User: The target is bacterial 30S ribosomal protein S7.

Target sequence: MITLKRALDNVKPALEVRSRRVGGATYQVPVEVRPDRSTTLALRWLVGYSRQRREKTMIERLANEILDASNGLGASVKRREDTHKMAEANRAFAHYRW

Starting binder: MEKLSKEDREELSEIVLELIEELEEEEKEYRKKNSPEAQFKANIYKAMRSAFERWANGLDKGKSGGVESLVNVIKSILEKAKELIEEEEDE

Predicted structure:
Amino acid sequence: MITLKRALDNVKPALEVRSRRVGGATYQVPVEVRPDRSTTLALRWLVGYSRQRREKTMIERLANEILDASNGLGASVKRREDTHKMAEANRAFAHYRW
Amino acid sequence: MEKLSKEDREELSEIVLELIEELEEEEKEYRKKNSPEAQFKANIYKAMRSAFERWANGLDKGKSGGVESLVNVIKSILEKAKELIEEEEDE
């Protein structure tokens, strides 16, 4: 199904922040997301945000969230954008990446 | 050939359990209705739930293909859902 692949491509994050402890201090560090984790996050968000939709059945909620995401819309795509914004906001800590 | 991390495996399992739970609830609602059409729809929901249950069982035994196998299950579920939606006209 072309729609599901497109939705996943639009929801998969390239960057996220992860906490790292360095010298007793904790930092929010932007890191690149590995392919298997990016797919996991995309699925997590698609399913999670679909549950917040108003459609009658789970399968309608999931299908419509996937359709919106395939068009670059919906809460899952917004979550990816917010995740990227958080990573950019913390770019000063990028040298702590692992 | 990628191996799922423990974190990813746990997250995917949680996702699937939530989907199973929702499909089970919807199956039960159709089972309550006393008509052959409602029983047909309940069986479709059961089939979708069973597909996720089989995936989850394979993951626990390390036989699942990982996150991509779940993507394939979702793809097949969406195709089956078209049959359900097309047959669920307003009454």

Expert: Every structure and outcome here is computed by a prediction model rather than measured.

User: Is the binder with Glu22Ile and Val71Met a weaker or stronger partner for the target?

Expert: Far weaker, the prediction suggests. In the starting binder, Glu22 on helix 1 forms salt bridges with target Arg51 and Arg61, while Val71 on helix 3 rests against target Leu8 and Leu43. Isoleucine cannot pair with arginine, but with no reliable model of this complex, neither mutation can be singled out.

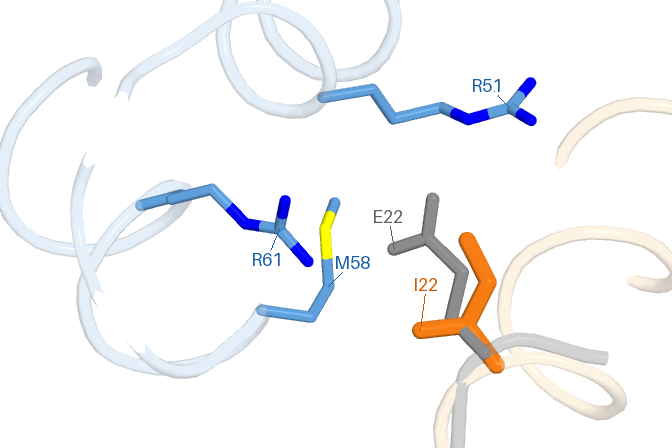
Glu22Ile beside target Arg51, Met58 and Arg61, with the old side chain gray, the new one orange and target residues blue. Throughout, dashed lines are the polar contacts of just the one model drawn; only those that persist from model to model count as bonds in the text.

User: Is the Glu2Pro, Glu22Gln, Lys82Arg variant predicted to bind more weakly or more strongly than the running best?

Expert: Probably neither, so the starting design stays. Gln22 still lies against target Arg51 and Met58 and hydrogen-bonds to Arg61, which also gains a salt bridge from binder Glu26. A polar side chain of glutamate's length may therefore suffice. Binder positions 2 and 82 hardly meet the target.

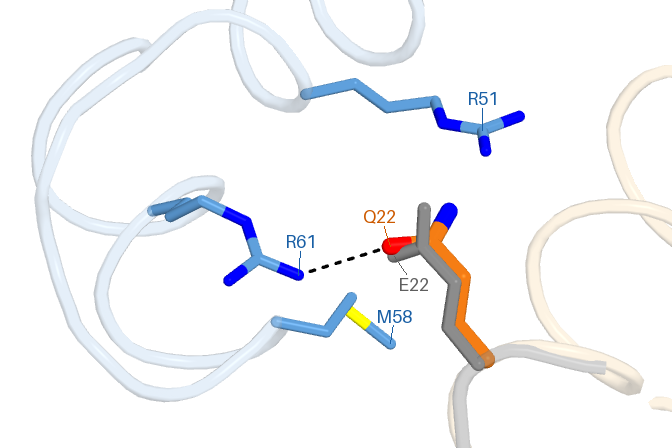
Glu22Gln with target Arg51, Met58 and Arg61.

User: Lys3Arg, Leu12Phe and Glu88Asp: keep or toss?

Expert: Toss; predicted binding worsens sharply. No dependable pose emerges. Of the three original binder residues, only Leu12 has a steady contact, with target Thr40, so crowding by the phenyl ring is a plausible but untested cause.

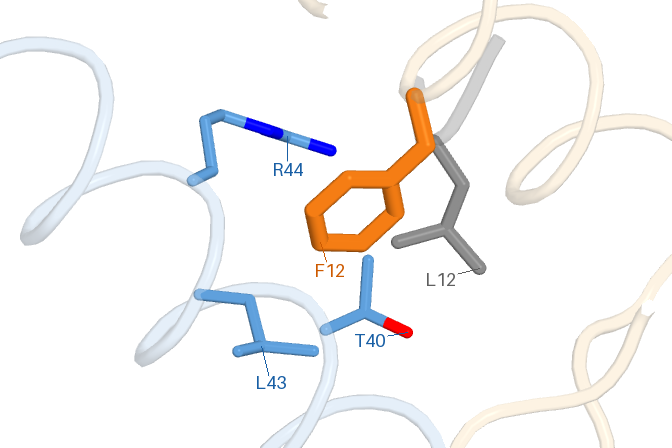
Leu12Phe with target Thr40, Leu43 and Arg44.

User: Does the Glu11Val, Val67Ala, Leu70Tyr variant retain less predicted affinity than the running best?

Expert: Yes, it is predicted to retain far less. Binder Glu11 pairs with target Arg37 and Arg44, Val67 touches target Thr39, and Leu70 touches target Leu43. Removing a charge, shrinking one hydrophobic side chain and enlarging another leaves the binder's placement uncertain and the cause unresolved.

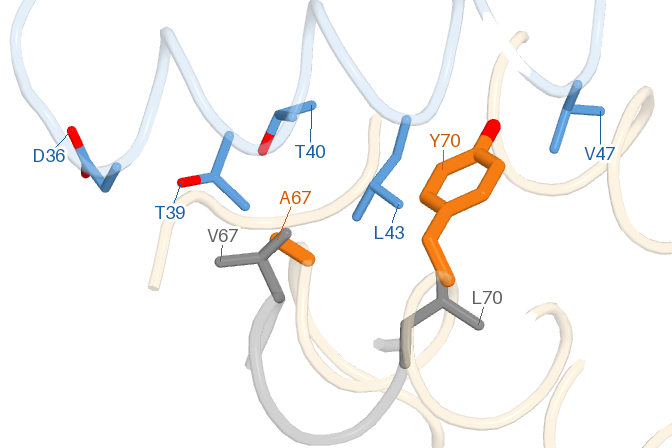
Val67Ala and Leu70Tyr near target Thr39, Thr40 and Leu43.

User: Should Glu11Ser, Glu22Val and Leu78Phe together be considered a gain-of-binding variant?

Expert: No, it is expected to lose a great deal. Two arginine-pairing glutamates disappear, and a rigid ring replaces binder Leu78, which nestles among target Met1, Ile59, Ala63 and Ile66. Either could hurt, but there is no trustworthy pose to check.

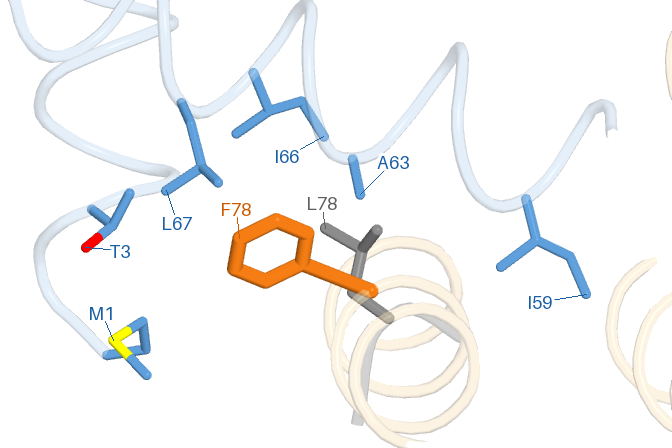
Leu78Phe near target Met1, Ile59, Ala63 and Ile66.

User: Suppose Glu22Phe and Glu79Gln were introduced. What would happen to binding?

Expert: It is predicted to weaken greatly. The complex cannot be modelled with confidence. Binder Glu79 only grazes target Met1, so suspicion falls on Phe22, which offers target Arg51 and Arg61 neither a negative charge nor a side-chain hydrogen bond.

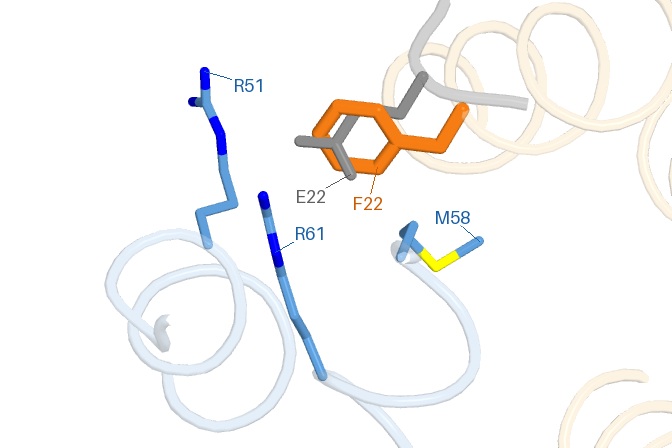
Glu22Phe with target Arg51, Met58 and Arg61.

User: Does the Lys75Glu, Ile77Val variant make a weaker or stronger partner?

Expert: Stronger, by prediction, and it becomes the running best. On binder helix 3, Lys75 lay against target Met1, whereas Glu75 meets target Leu4 and Lys5. An acid plausibly suits that lysine better, although no salt bridge appears. Binder position 77 only brushes target Ile59 before and after, but its share of the gain is unknown.

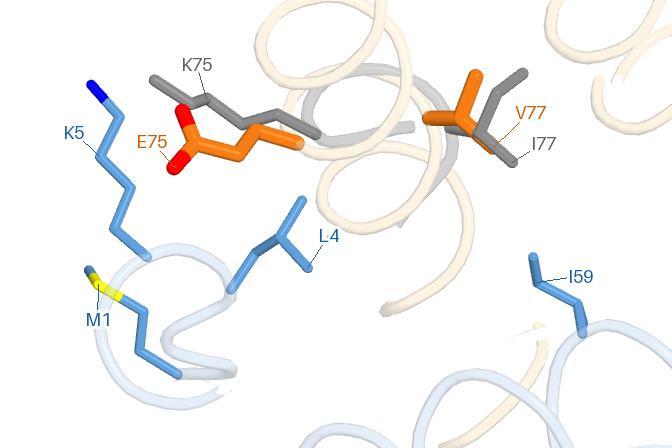
Lys75Glu and Ile77Val with target Met1, Leu4, Lys5 and Ile59.

User: Would adding Glu7Arg, Asp8Thr and Glu26Lys make predicted binding weaker or stronger?

Expert: Much weaker, most likely. Binder Asp8 forms a salt bridge with target Arg37, Glu7 sits near target Arg18 and Arg37, and Glu26 hydrogen-bonds to the backbone of target Met58. No reliable pose results, but trading acids for neutral or positive side chains probably suits this arginine-rich surface poorly.

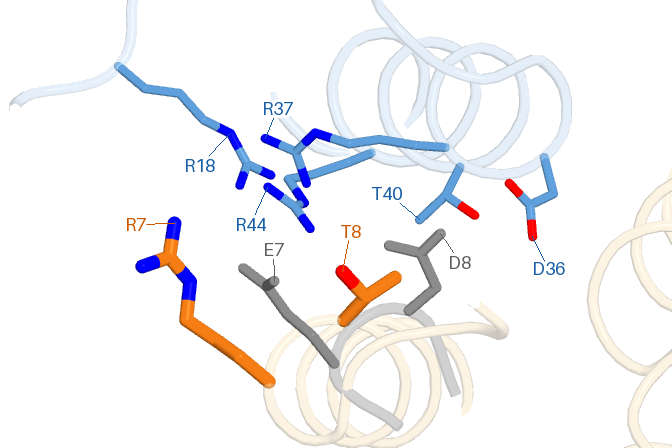
Asp8Thr and Glu7Arg near target Arg18, Arg37 and Thr40.

User: Asp8Ser, Glu22Phe and Glu75Asp: keep or toss, binding-wise?

Expert: Toss; computed binding falls steeply. Ser8 loses the salt bridge to target Arg37, and Phe22 lies against target Arg51 and Met58 without glutamate's charge pairing. Asp75 hydrogen-bonds to the backbone of target Met1 but leaves Lys5. The lost salt bridges on binder helix 1 are a likely contributor.

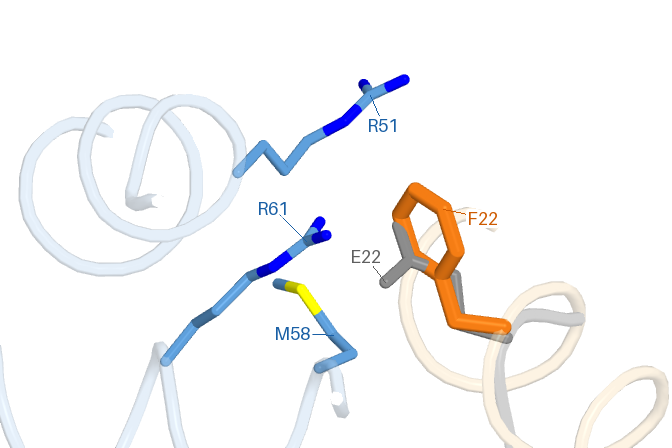
Glu22Phe against target Arg51, Met58 and Arg61.

User: Does the Leu19Phe, Glu22Asp variant retain less predicted affinity than the running best?

Expert: Yes, less, according to the model. Phe19 keeps leucine's contacts with target Val47 and Met58 and reaches Ile59 and Leu62 too. The shorter Asp22 pairs with target Arg51 but no longer Arg61, and binder Leu23 shifts from target Met58 to Ile59. Either the added bulk or the shorter reach could be responsible.

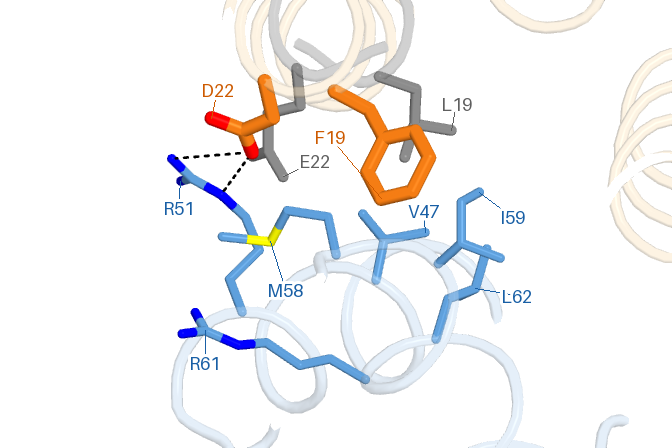
Leu19Phe and Glu22Asp near target Val47, Arg51, Met58 and Arg61.

User: Do Glu7Thr and Glu88Phe count as a gain of binding?

Expert: No, predicted binding is about level, so neither is carried forward. Binder Glu7 only skimmed target Arg18 and Arg37, and Glu88 sat near the like-charged target Glu60. Neither replacement makes a steady contact, suggesting both positions are peripheral.

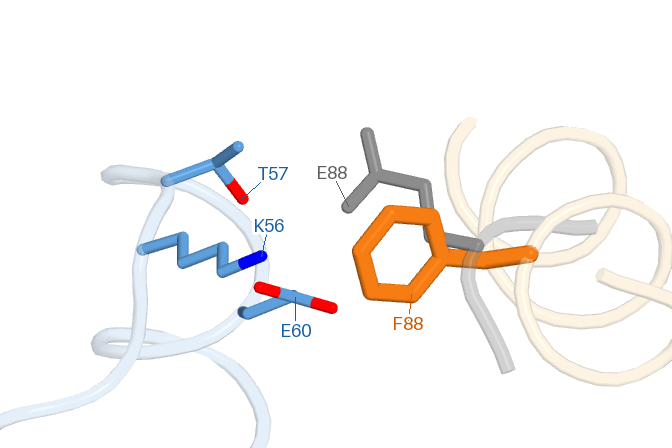
Glu88Phe with target Lys56, Thr57 and Glu60.

User: Suppose the binder carried Glu79Lys and Ile85Met. What would happen?

Expert: Probably little change, and the running best stays. Met85 leans on target Glu60 as isoleucine did, and Lys79 gives up only a glancing contact with target Met1. Binder Glu7 gains a salt bridge to target Arg18, with no evident net benefit.

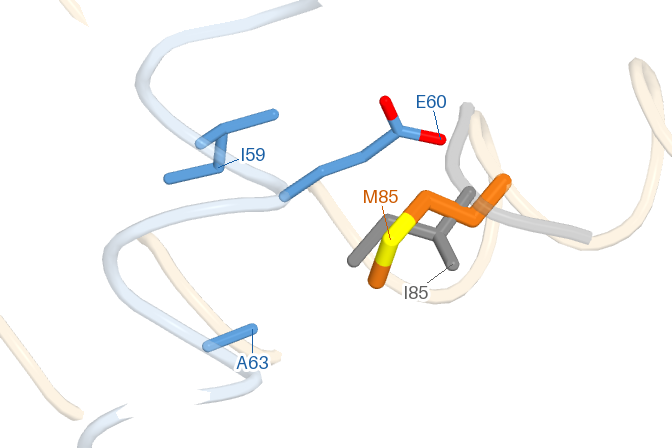
Ile85Met with target Ile59, Glu60 and Ala63.

User: Is the Tyr45Ala, Val71Met variant a weaker or stronger partner?

Expert: Stronger, the model indicates, making it the new running best. Binder Val71 had been touching target Leu4, Lys5 and Leu8; the longer, flexible methionine lies against Leu8 and Leu43, a good hydrophobic match. Ala45 on helix 2 drops tyrosine's faint contact with target Thr57 and Ile59, and binder Tyr30 now reaches Thr57. Either mutation may help, and Met71's acceptability here casts suspicion on Ile22 in the first trial.

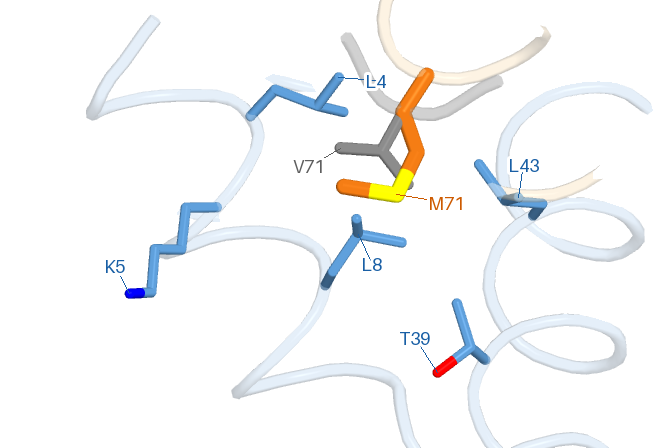
Val71Met near target Leu4, Lys5, Leu8 and Leu43.

User: Is the Glu2Trp, Leu4Ala, Glu11Ala variant predicted to bind more weakly or more strongly than that?

Expert: More strongly, by prediction, and all three mutations join the running best. Ala11 still touches target Arg44 but loses the salt bridge, Ala4 largely withdraws from target Asp36, and Trp2 has no steady contact. Binder Asp8, Leu12 and Leu70 gain packing against target Arg37, Arg44 and Leu43, respectively. Smaller side chains may let the helices settle closer, though no mutation is isolated.

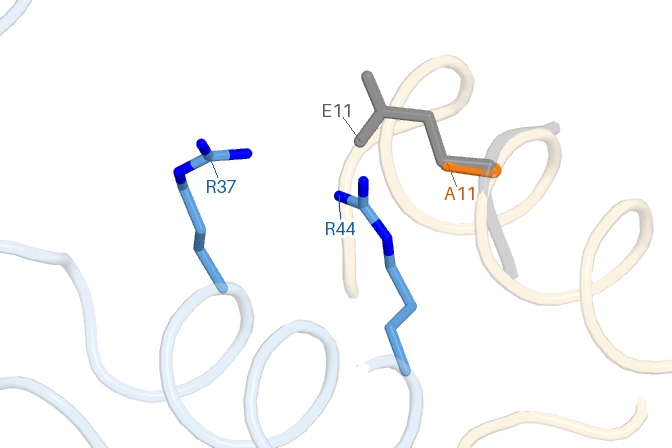
Glu11Ala with target Arg37 and Arg44.

User: Ala11Pro and Glu75Trp: keep or toss?

Expert: Toss; binding is predicted to worsen. Pro11 scarcely reaches target Arg44, and proline may distort binder helix 1, where Asp8 loses target Thr40. Trp75 still touches target Met1 but gives up the Leu4 contact and the hydrogen bond that Glu75 now makes to Met1's backbone.

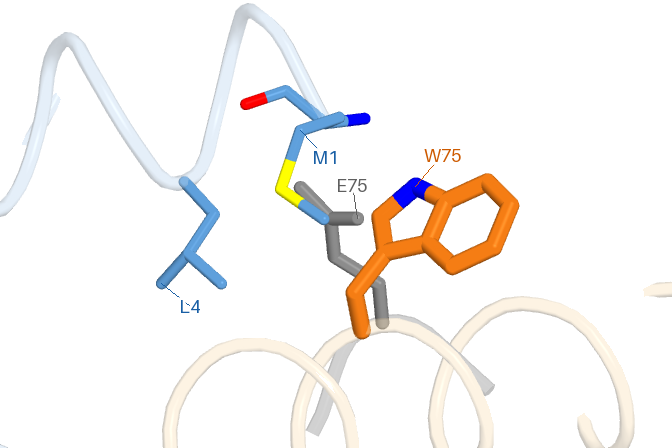
Glu75Trp with target Met1 and Leu4.

User: Does the Leu19Val, Val67Leu variant retain less predicted affinity than the running best?

Expert: Yes, far less is expected. Binder Leu19 fits among target Val47, Arg51 and Met58, and Val67 against target Thr39 and Leu43. Both replacements remain hydrophobic, so size or shape probably matters, but the modelled placement is too uncertain to show how.

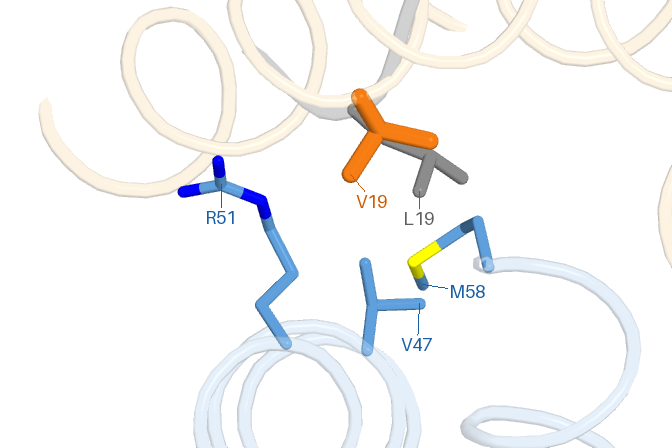
Leu19Val with target Val47, Arg51 and Met58.

User: Should Glu18Arg, Leu19Phe and Glu26Asp be considered a gain-of-binding variant?

Expert: No, it shows a large predicted loss. Arg18 turns a salt bridge with target Arg51 into a meeting of positive charges, a likely penalty. Phe19 adds contact with target Leu62, while binder Met48 loses target Met58. Asp26 keeps the hydrogen bond to that methionine's backbone but no longer touches target Thr57.

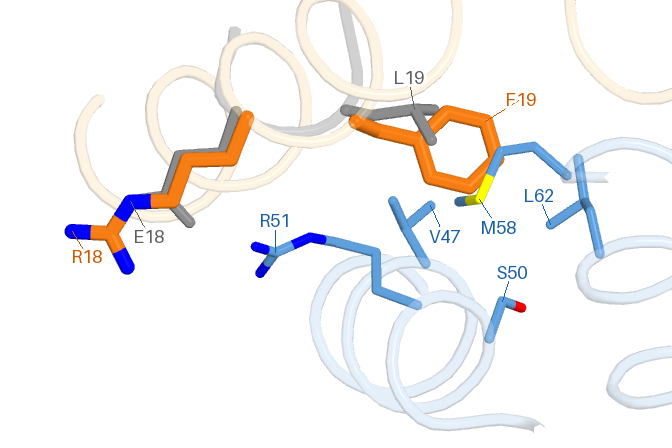
Leu19Phe and Glu18Arg near target Val47, Arg51, Met58 and Leu62.

User: Suppose Glu22Ile and Glu88Arg were introduced. What would happen to binding?

Expert: It would be expected to weaken. Ile22 preserves the packing against target Arg51 and Met58 but loses the salt bridge to Arg51, and binder Ala11 and Leu12 slip off target Arg44. Binder position 88 has no steady contact either way, so Ile22 is the likelier cause.

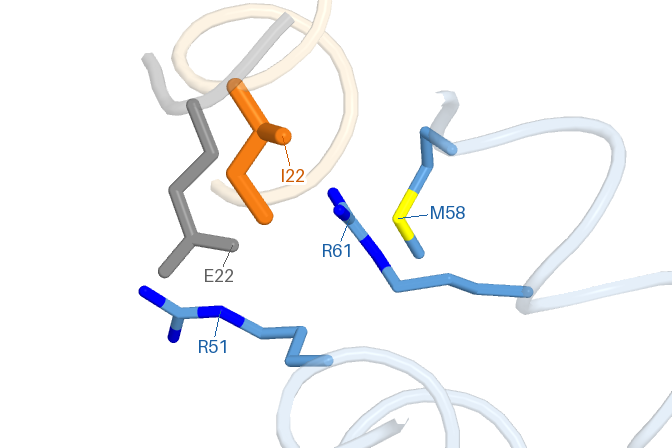
Glu22Ile with target Arg51, Met58 and Arg61.

User: Which design comes out best overall?

Expert: The one carrying Glu2Trp, Leu4Ala, Glu11Ala, Tyr45Ala, Val71Met, Lys75Glu and Ile77Val. It is predicted to bind far better than the start, with a confidently modelled interface.

Final sequence: MWKASKEDREALSEIVLELIEELEEEEKEYRKKNSPEAQFKANIAKAMRSAFERWANGLDKGKSGGVESLMNVIESVLEKAKELIEEEEDE

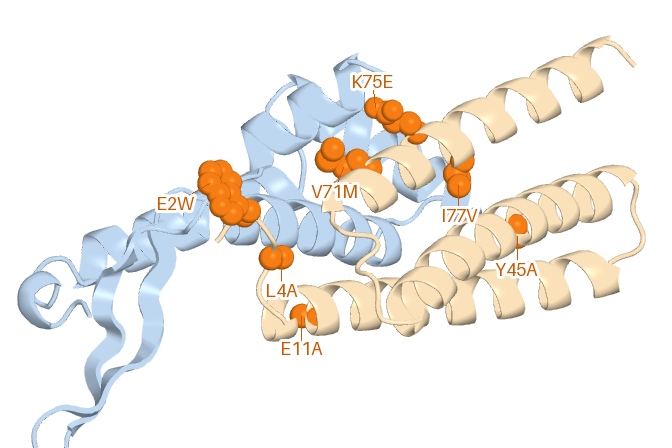
The whole final complex, with the target pale blue, the binder pale orange and side chains that differ from the start as orange spheres.

User: What does this target want from a binder?

Expert: The predictions favor an aliphatic core edged with acids, though every mutation was tried in combination. On binder helix 1, Leu12, Ile15, Leu19 and Leu23 cover target Thr40, Leu43, Arg44, Val47 and Met58. On helix 3, Val67, Leu70 and Met71 gather around target Leu43, while Ile74 meets target Leu4 and Leu78 meets target Leu62 and Ala63. Binder Ile44, Met48 and Ala81 surround target Ile59.

At the edges, they favor binder Asp8 facing target Arg37, Glu18 and Glu22 facing target Arg51, and Glu26 and Glu75 hydrogen-bonding to the target backbone at Met58 and Met1. Glutamine appears tolerable at binder position 22, and a small alanine serves at 11.

They disfavor hydrophobic side chains at binder position 22, positive charges facing the target's arginines and proline within helix 1. Variants with an aromatic ring at binder position 12, 19, 70 or 78, or valine at 19, also fare worse, so the core appears to be best served by its leucines.